Designing a minibinder against glycosyl transferase family 1

The target was a family 1 glycosyl transferase from Burkholderiales, possibly a single domain of it.

Target sequence: MKISYINGICYRNDAISNSIRDEISWLSKDNDVRLYAYDCNFEDLPYTKVRAERDVIFDPHFQSSDLVVFHFGIFYPLFNLLPVAPRTTRRAAKR

Starting binder sequence: NSEEDAKKLQLKMIQDAIPEIKKLKEEEKKKGSKSRYVIIRAFFYNGNGKLVGPFLKIFEKSV

Co-folded model of the target and the binder:
Amino acid sequence: MKISYINGICYRNDAISNSIRDEISWLSKDNDVRLYAYDCNFEDLPYTKVRAERDVIFDPHFQSSDLVVFHFGIFYPLFNLLPVAPRTTRRAAKR
Amino acid sequence: NSEEDAKKLQLKMIQDAIPEIKKLKEEEKKKGSKSRYVIIRAFFYNGNGKLVGPFLKIFEKSV
Repeated sequence: MKISYINGICYRNDAISNSIRDEISWLSKDNDVRLYAYDCNFEDLPYTKVRAERDVIFDPHFQSSDLVVFHFGIFYPLFNLLPVAPRTTRRAAKR
Repeated sequence: NSEEDAKKLQLKMIQDAIPEIKKLKEEEKKKGSKSRYVIIRAFFYNGNGKLVGPFLKIFEKSV
């Protein structure tokens, strides 16, 4: 199965980033996993560096992914806004 | 109680979702429909940076 992980940054000194690295390592044994991030400083974690949303949307791996995983750290309970999760442009990307 | 237990639960939710998504994708082939599944994970941190909150439910469907 193709899986896309999306995170803003992925740094060794960040607890969420360490969870992402471990999960990608585990899932990559049986799945085709790609991380999209603005920056990543793990030497053993391949990622696709992106600058903007369109760099993800038009990437062929993202277009064909069956599962998209987001990580979100909340110091306050603003997650009630999560129903506005990012949309995928599946039909446009085939072109 | 701990950050580690919370991380283990989050990973287990993804692990359990994968076979369900594969099953749904097989049914989509028969119907000719398409869907994409989105998991949103959240970690709640207090003012000291300690994980204290329950995890959010994972959204498993997007069309």

All structures and effects on binding described here were computed predictions, not laboratory measurements.

Trial 1 made M13F in the helix of the starting binder, which had no reliably modelled position on the target. With this mutation, predicted binding went up. The complex became better defined, yet F13 made no consistent target contact, so the contacts did not explain the gain. The variant became the parent, the best design so far and the base for further mutations.

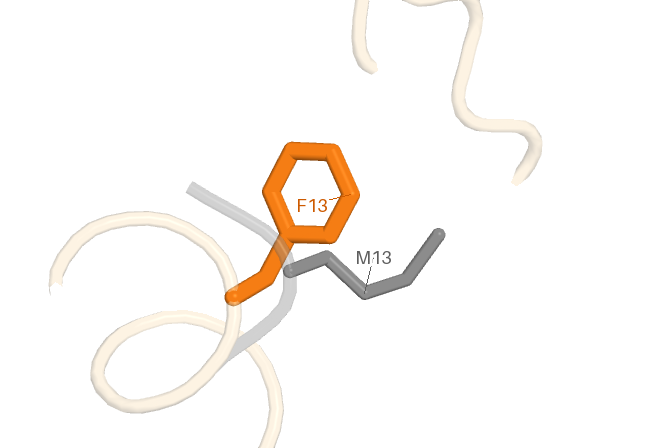
M13F, with no target residue near enough to draw; close-ups show old side chains in gray, new ones in orange and target residues in blue. These views use one predicted model apiece and draw its polar contacts as dashes; the discussion ignores those that don't recur across predictions.

Trial 2 made V38I+N48D. V38, in the binder's first strand, rested against target F70, while N48, in a binder loop, grazed target N80. The predicted outcome was essentially no change in affinity. Both new residues kept those contacts, although binder L51 left target I16. Apparently an extra methylene and a peripheral negative charge were tolerated together. The parent stayed.

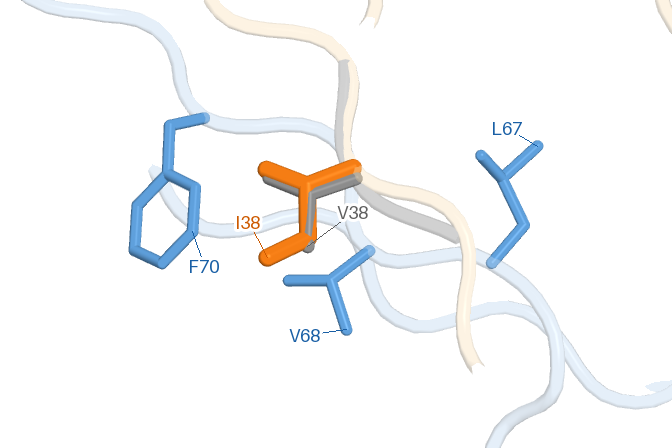
V38I beside target L67, V68 and F70.

Trial 3 made V52Y in the binder's second strand, where valine leaned on target F79. For modelled complex formation, this made little difference, and the parent was kept. Y52 also lay against F79, suggesting that here the larger ring merely did the valine's job.

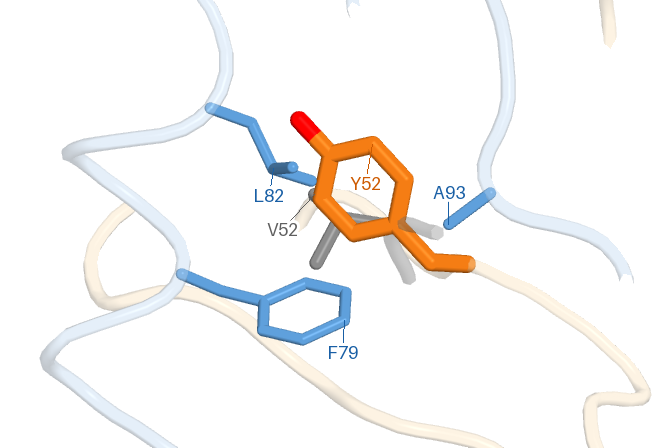
V52Y with target F79, L82 and A93.

Trial 4 made F43N in the binder's first strand. F43 touched target I16 and H71 and formed backbone hydrogen bonds with target F72 and I74. The variant was predicted to bind more strongly than the parent and replaced it. N43 kept the backbone bonds but lost the ring's contacts. Binder I40, R41 and L51 also lost interactions with target F70, H71 and I16, respectively. A smaller polar side chain may have suited the paired strands better, but the contacts alone did not account for the gain.

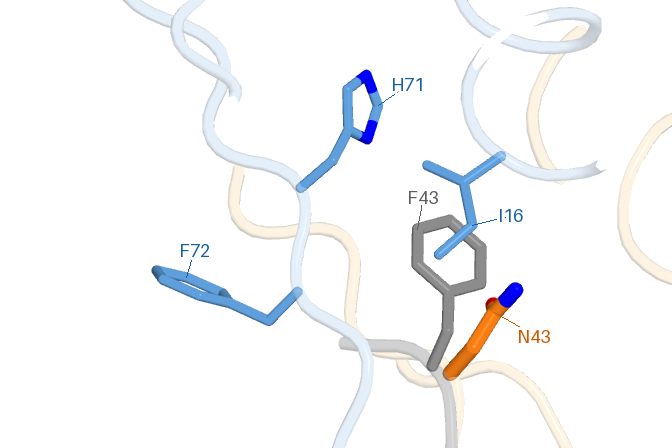
F43N near target I16, H71 and F72.

Trial 5 made D5E early in the binder's helix, where aspartate had no lasting target contact. Judged against the parent, the variant's predicted hold was about equally firm, and it was set aside. E5 likewise found no partner, though binder R41 regained its hydrogen bond to target H71. Keeping the same charge outside the interface probably changed little.

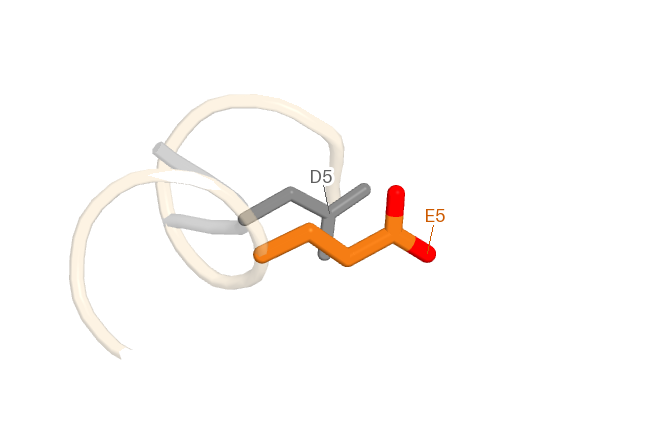
D5E, with no target residue within drawing range.

Trial 6 made I21M in the binder's helix, where isoleucine nestled against target M1 and L67. When it was applied, predicted binding fell sharply, so the parent stayed. The variant could no longer be placed reliably on the target. Both residues are hydrophobic, so shape was the likely issue: branched isoleucine may have braced this patch in a way that flexible methionine could not.

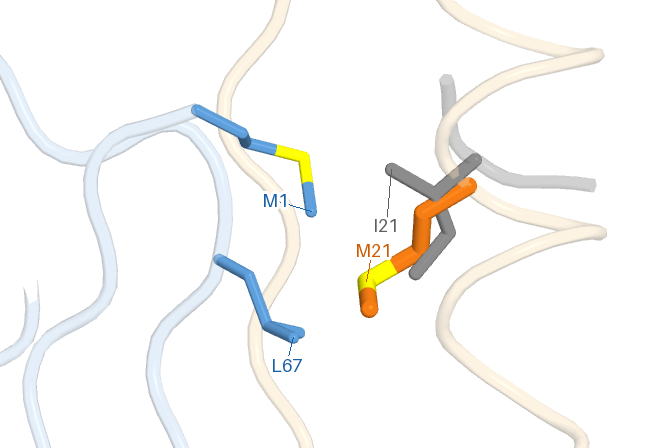
I21M, with the variant superimposed on the parent's pose, beside target M1 and L67.

Trial 7 made R41L+F44L in the binder's first strand. R41 paired its backbone with target F70 and F72 and lay against target H71, while F44 touched target I74 and F79. The predicted outcome was a large gain of affinity, and this variant became the parent. Both leucines preserved those interactions, and the binder's helix gained contacts: E3 with target A15, K7 with target N18, and I14 with target E23. Compact nonpolar side chains may have let strand and helix settle together onto the target, but neither mutation could be credited separately.

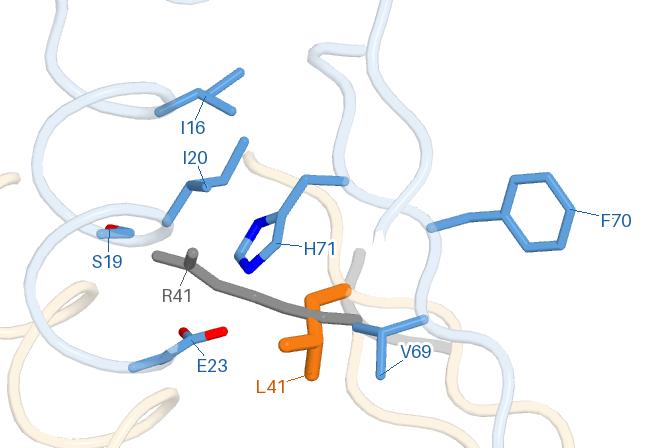
R41L among target I16, S19, I20, E23, V69, F70 and H71.

Trial 8 made V52Y+G53V in the binder's second strand. V52 contacted target F79, and G53 just brushed target P86. The consequence for modelled complex formation was a loss, and the pair was dropped. Neither new residue held a target contact, although binder L44 reached target L82 and binder Y45 reached target G73. Added bulk may have eased this stretch away from the surface.

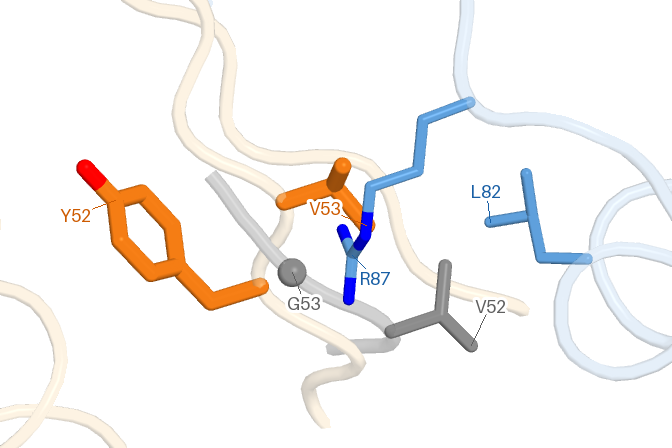
V52Y+G53V, with the parent superimposed on the variant's pose, near target L82 and R87.

Trial 9 made Q10R in the binder's helix, where glutamine formed a hydrogen bond with target S19. The variant was expected to bind about as strongly as the parent, which was retained. R10 kept that bond, while binder E3 lost touch with target A15. Either long polar side chain seemed able to serve the serine, with no evident benefit from the charge.

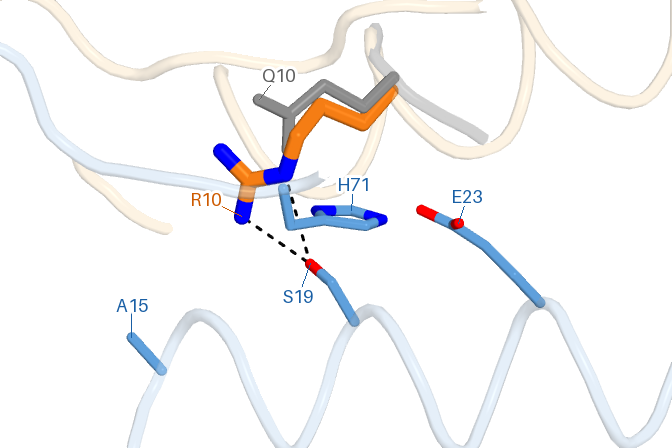
Q10R with target A15, S19, E23 and H71.

Trial 10 made V52Y alone in the current parent, again replacing the valine that met target F79. The predicted hold on the target was looser, so valine stayed. Y52 made no stable contact, the binder shifted, and binder N46 lost its contacts with target F79 and N80, including the hydrogen bond to N80. The same mutation had been neutral in trial 3, so the mutations adopted since then may have left less room for the ring.

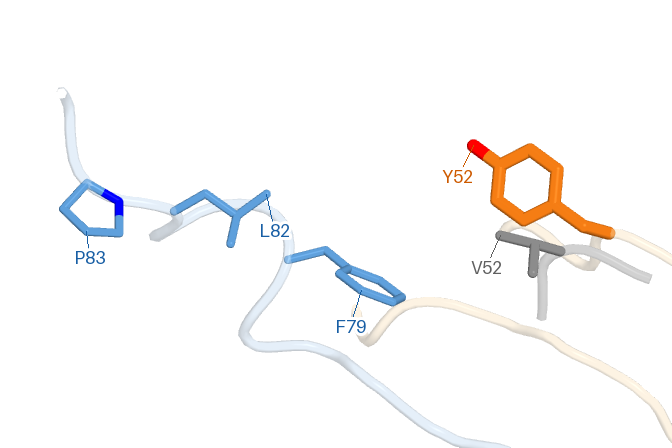
V52Y beside target F79, L82 and P83.

Trial 11 made F55P in the binder's second strand, at a residue with no persistent target contact. With proline there, computed binding went far down, and the mutation was discarded. P55 made no steady contact either; binder K7 lost target N18, while binder Q10 gained target H71. Proline lacks a backbone amide hydrogen and restricts backbone geometry, so it probably harmed the interface indirectly by distorting the binder's own strand.

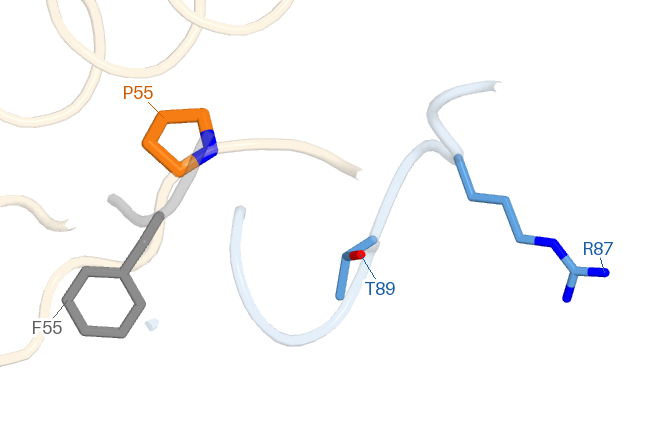
F55P near target R87 and T89.

Trial 12 made K7R+V52Y. K7, in the binder's helix, lay against target N18, S19 and D22, forming a salt bridge with D22 near the like charge of target R21. V52 touched target F79. The prediction was a large loss of affinity, leaving the parent in place. R7 kept the salt bridge but no longer packed against D22, and Y52 had no steady partner. The binder shifted, bringing its R36 to target A85 and its I40 to target L82, while its residues 42 to 44 lost interactions with target F72 and I74. The loss exceeded that of V52Y alone, hinting that arginine added to the cost, though K7R was never tested separately.

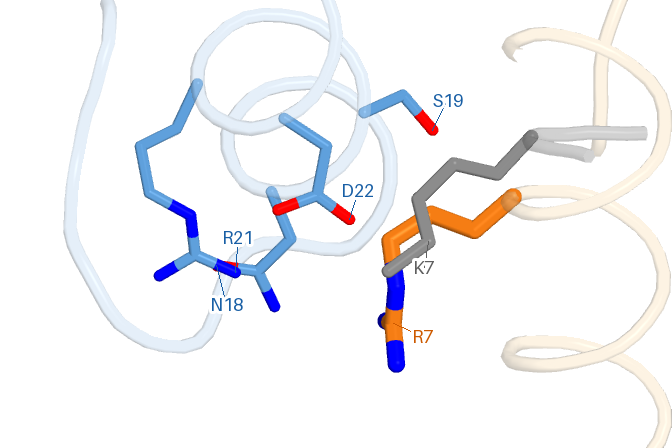
K7R with target N18, S19, R21 and D22.

Trial 13 made N43F+L44F, restoring two original phenylalanines to the binder's first strand. N43 now touched target I16 besides bonding to the backbone of target F72 and I74, and L44 met target I74 and F79. Modelled complex formation suffered greatly, and the pair was rejected. F43 instead bonded to target F70 and F72 and touched target V69 and H71, while F44 moved onto F72 and binder I39 paired with target D66. The strand had apparently slipped two residues along its partner, perhaps to accommodate the adjacent rings.

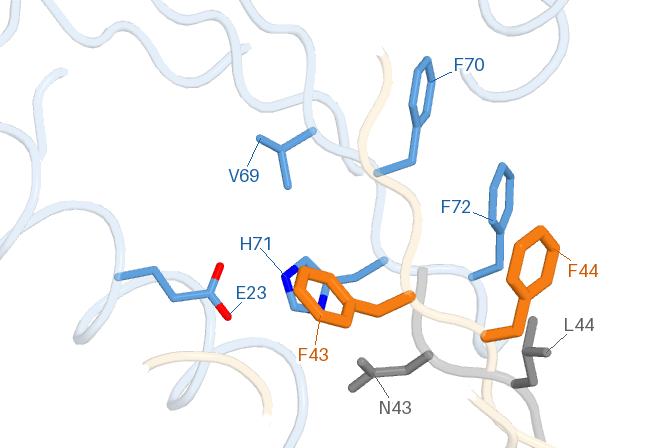
N43F+L44F, with the parent superimposed on the variant's pose, near target E23, V69, F70, H71 and F72.

Trial 14 made G53V alone, at the binder glycine that skimmed target P86. This variant was predicted to bind less strongly than the parent and was not kept. V53 found no lasting contact, and neighboring V52 lost target F79, although binder R36 gained packing against target F62. Glycine's small size or backbone freedom probably helped its neighbor reach the target.

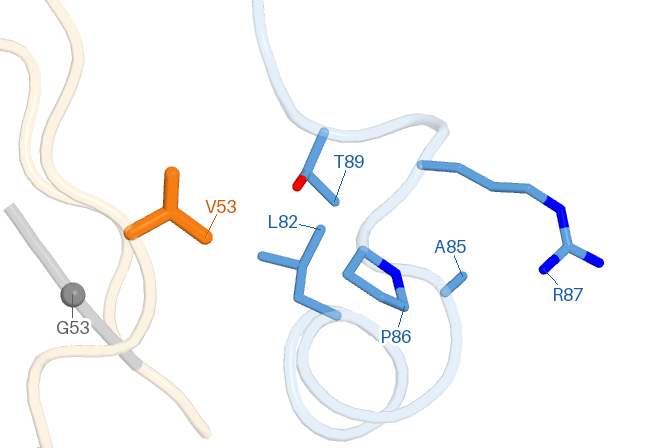
G53V with target L82, A85, P86, R87 and T89.

Trial 15 made N43S, shortening the binder residue that touched target I16 and paired with target F72 and I74. Judged against the parent, the predicted hold was much looser, so asparagine stayed. S43 only grazed F72, without the backbone bonds. Binder Y45 reached target I16, but binder K7 lost target N18 and its salt bridge to target D22, and binder Q10 lost its bond to target S19. Since asparagine also outperformed phenylalanine, an intermediate size seemed to matter more than smallness or polarity alone.

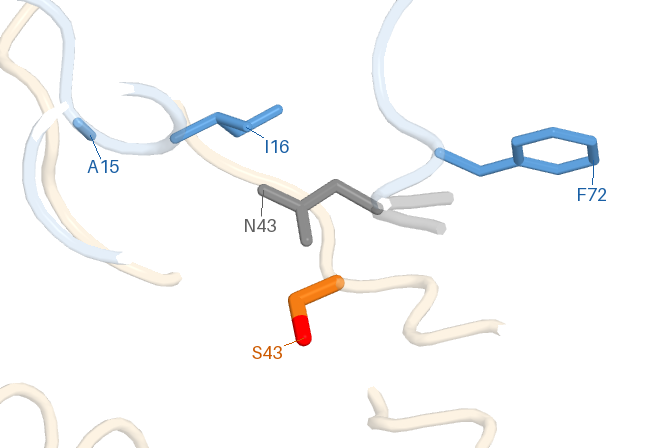
N43S beside target A15, I16 and F72.

Trial 16 made Y37Q near the start of the binder's first strand, where Y37 formed backbone hydrogen bonds with target D66 and V68. On this change, predicted binding dropped steeply, and the parent stood. Q37 lost that pairing, instead bonding to the backbone of target S65 and resting on V68. The binder shifted: its F59 met target P83 and V84, while its K7, Q10 and R36 lost interactions with target N18, S19 and F62, respectively. Tyrosine favors strand conformations and may have held the backbone in position for pairing.

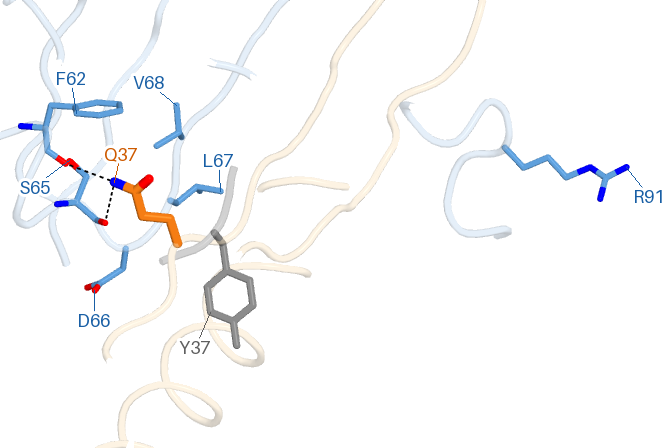
Y37Q among target F62, S65, D66, L67, V68 and R91.

The best design overall came from trial 7 and carried M13F+R41L+F43N+F44L. It had a confidently modelled interface and was predicted to bind far better than the starting binder.

Final binder sequence: NSEEDAKKLQLKFIQDAIPEIKKLKEEEKKKGSKSRYVIILANLYNGNGKLVGPFLKIFEKSV

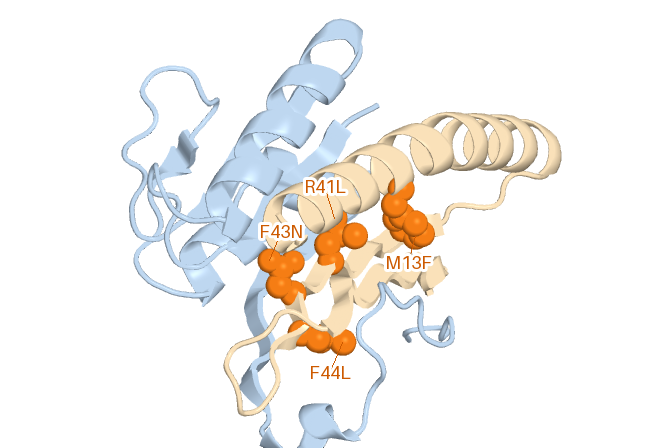
The whole final complex, with the target pale blue, the binder pale orange and the side chains changed from the start as orange spheres.

The predictions favored a binder whose first strand paired with target D66 to Y76 through the backbones of binder residues 37, 39, 41, 43 and 45. Along that strand, they preferred tyrosine to glutamine at 37, medium-sized asparagine at 43, and leucines at 41 and 44, adopted as a pair. The binder's helix supplied hydrophobic contacts through I14, I18 and branched I21, salt bridges from K7 and K25 to target D22 and D66, and a hydrogen bond to target S19 from glutamine or arginine at 10. Phenylalanine was favored at binder position 13 despite lacking a steady contact.

Farther along, the modelled binder held target F79 and N80 through N46, with compact V52 also on F79 and glycine preferred at 53, and its second strand lay along the target's tail. The predictions argued against methionine at binder position 21, phenylalanine or serine at 43, added bulk at 52 or 53, and proline at 55. Above all, they favored side chains that left the paired strands in register and the helix seated on the target.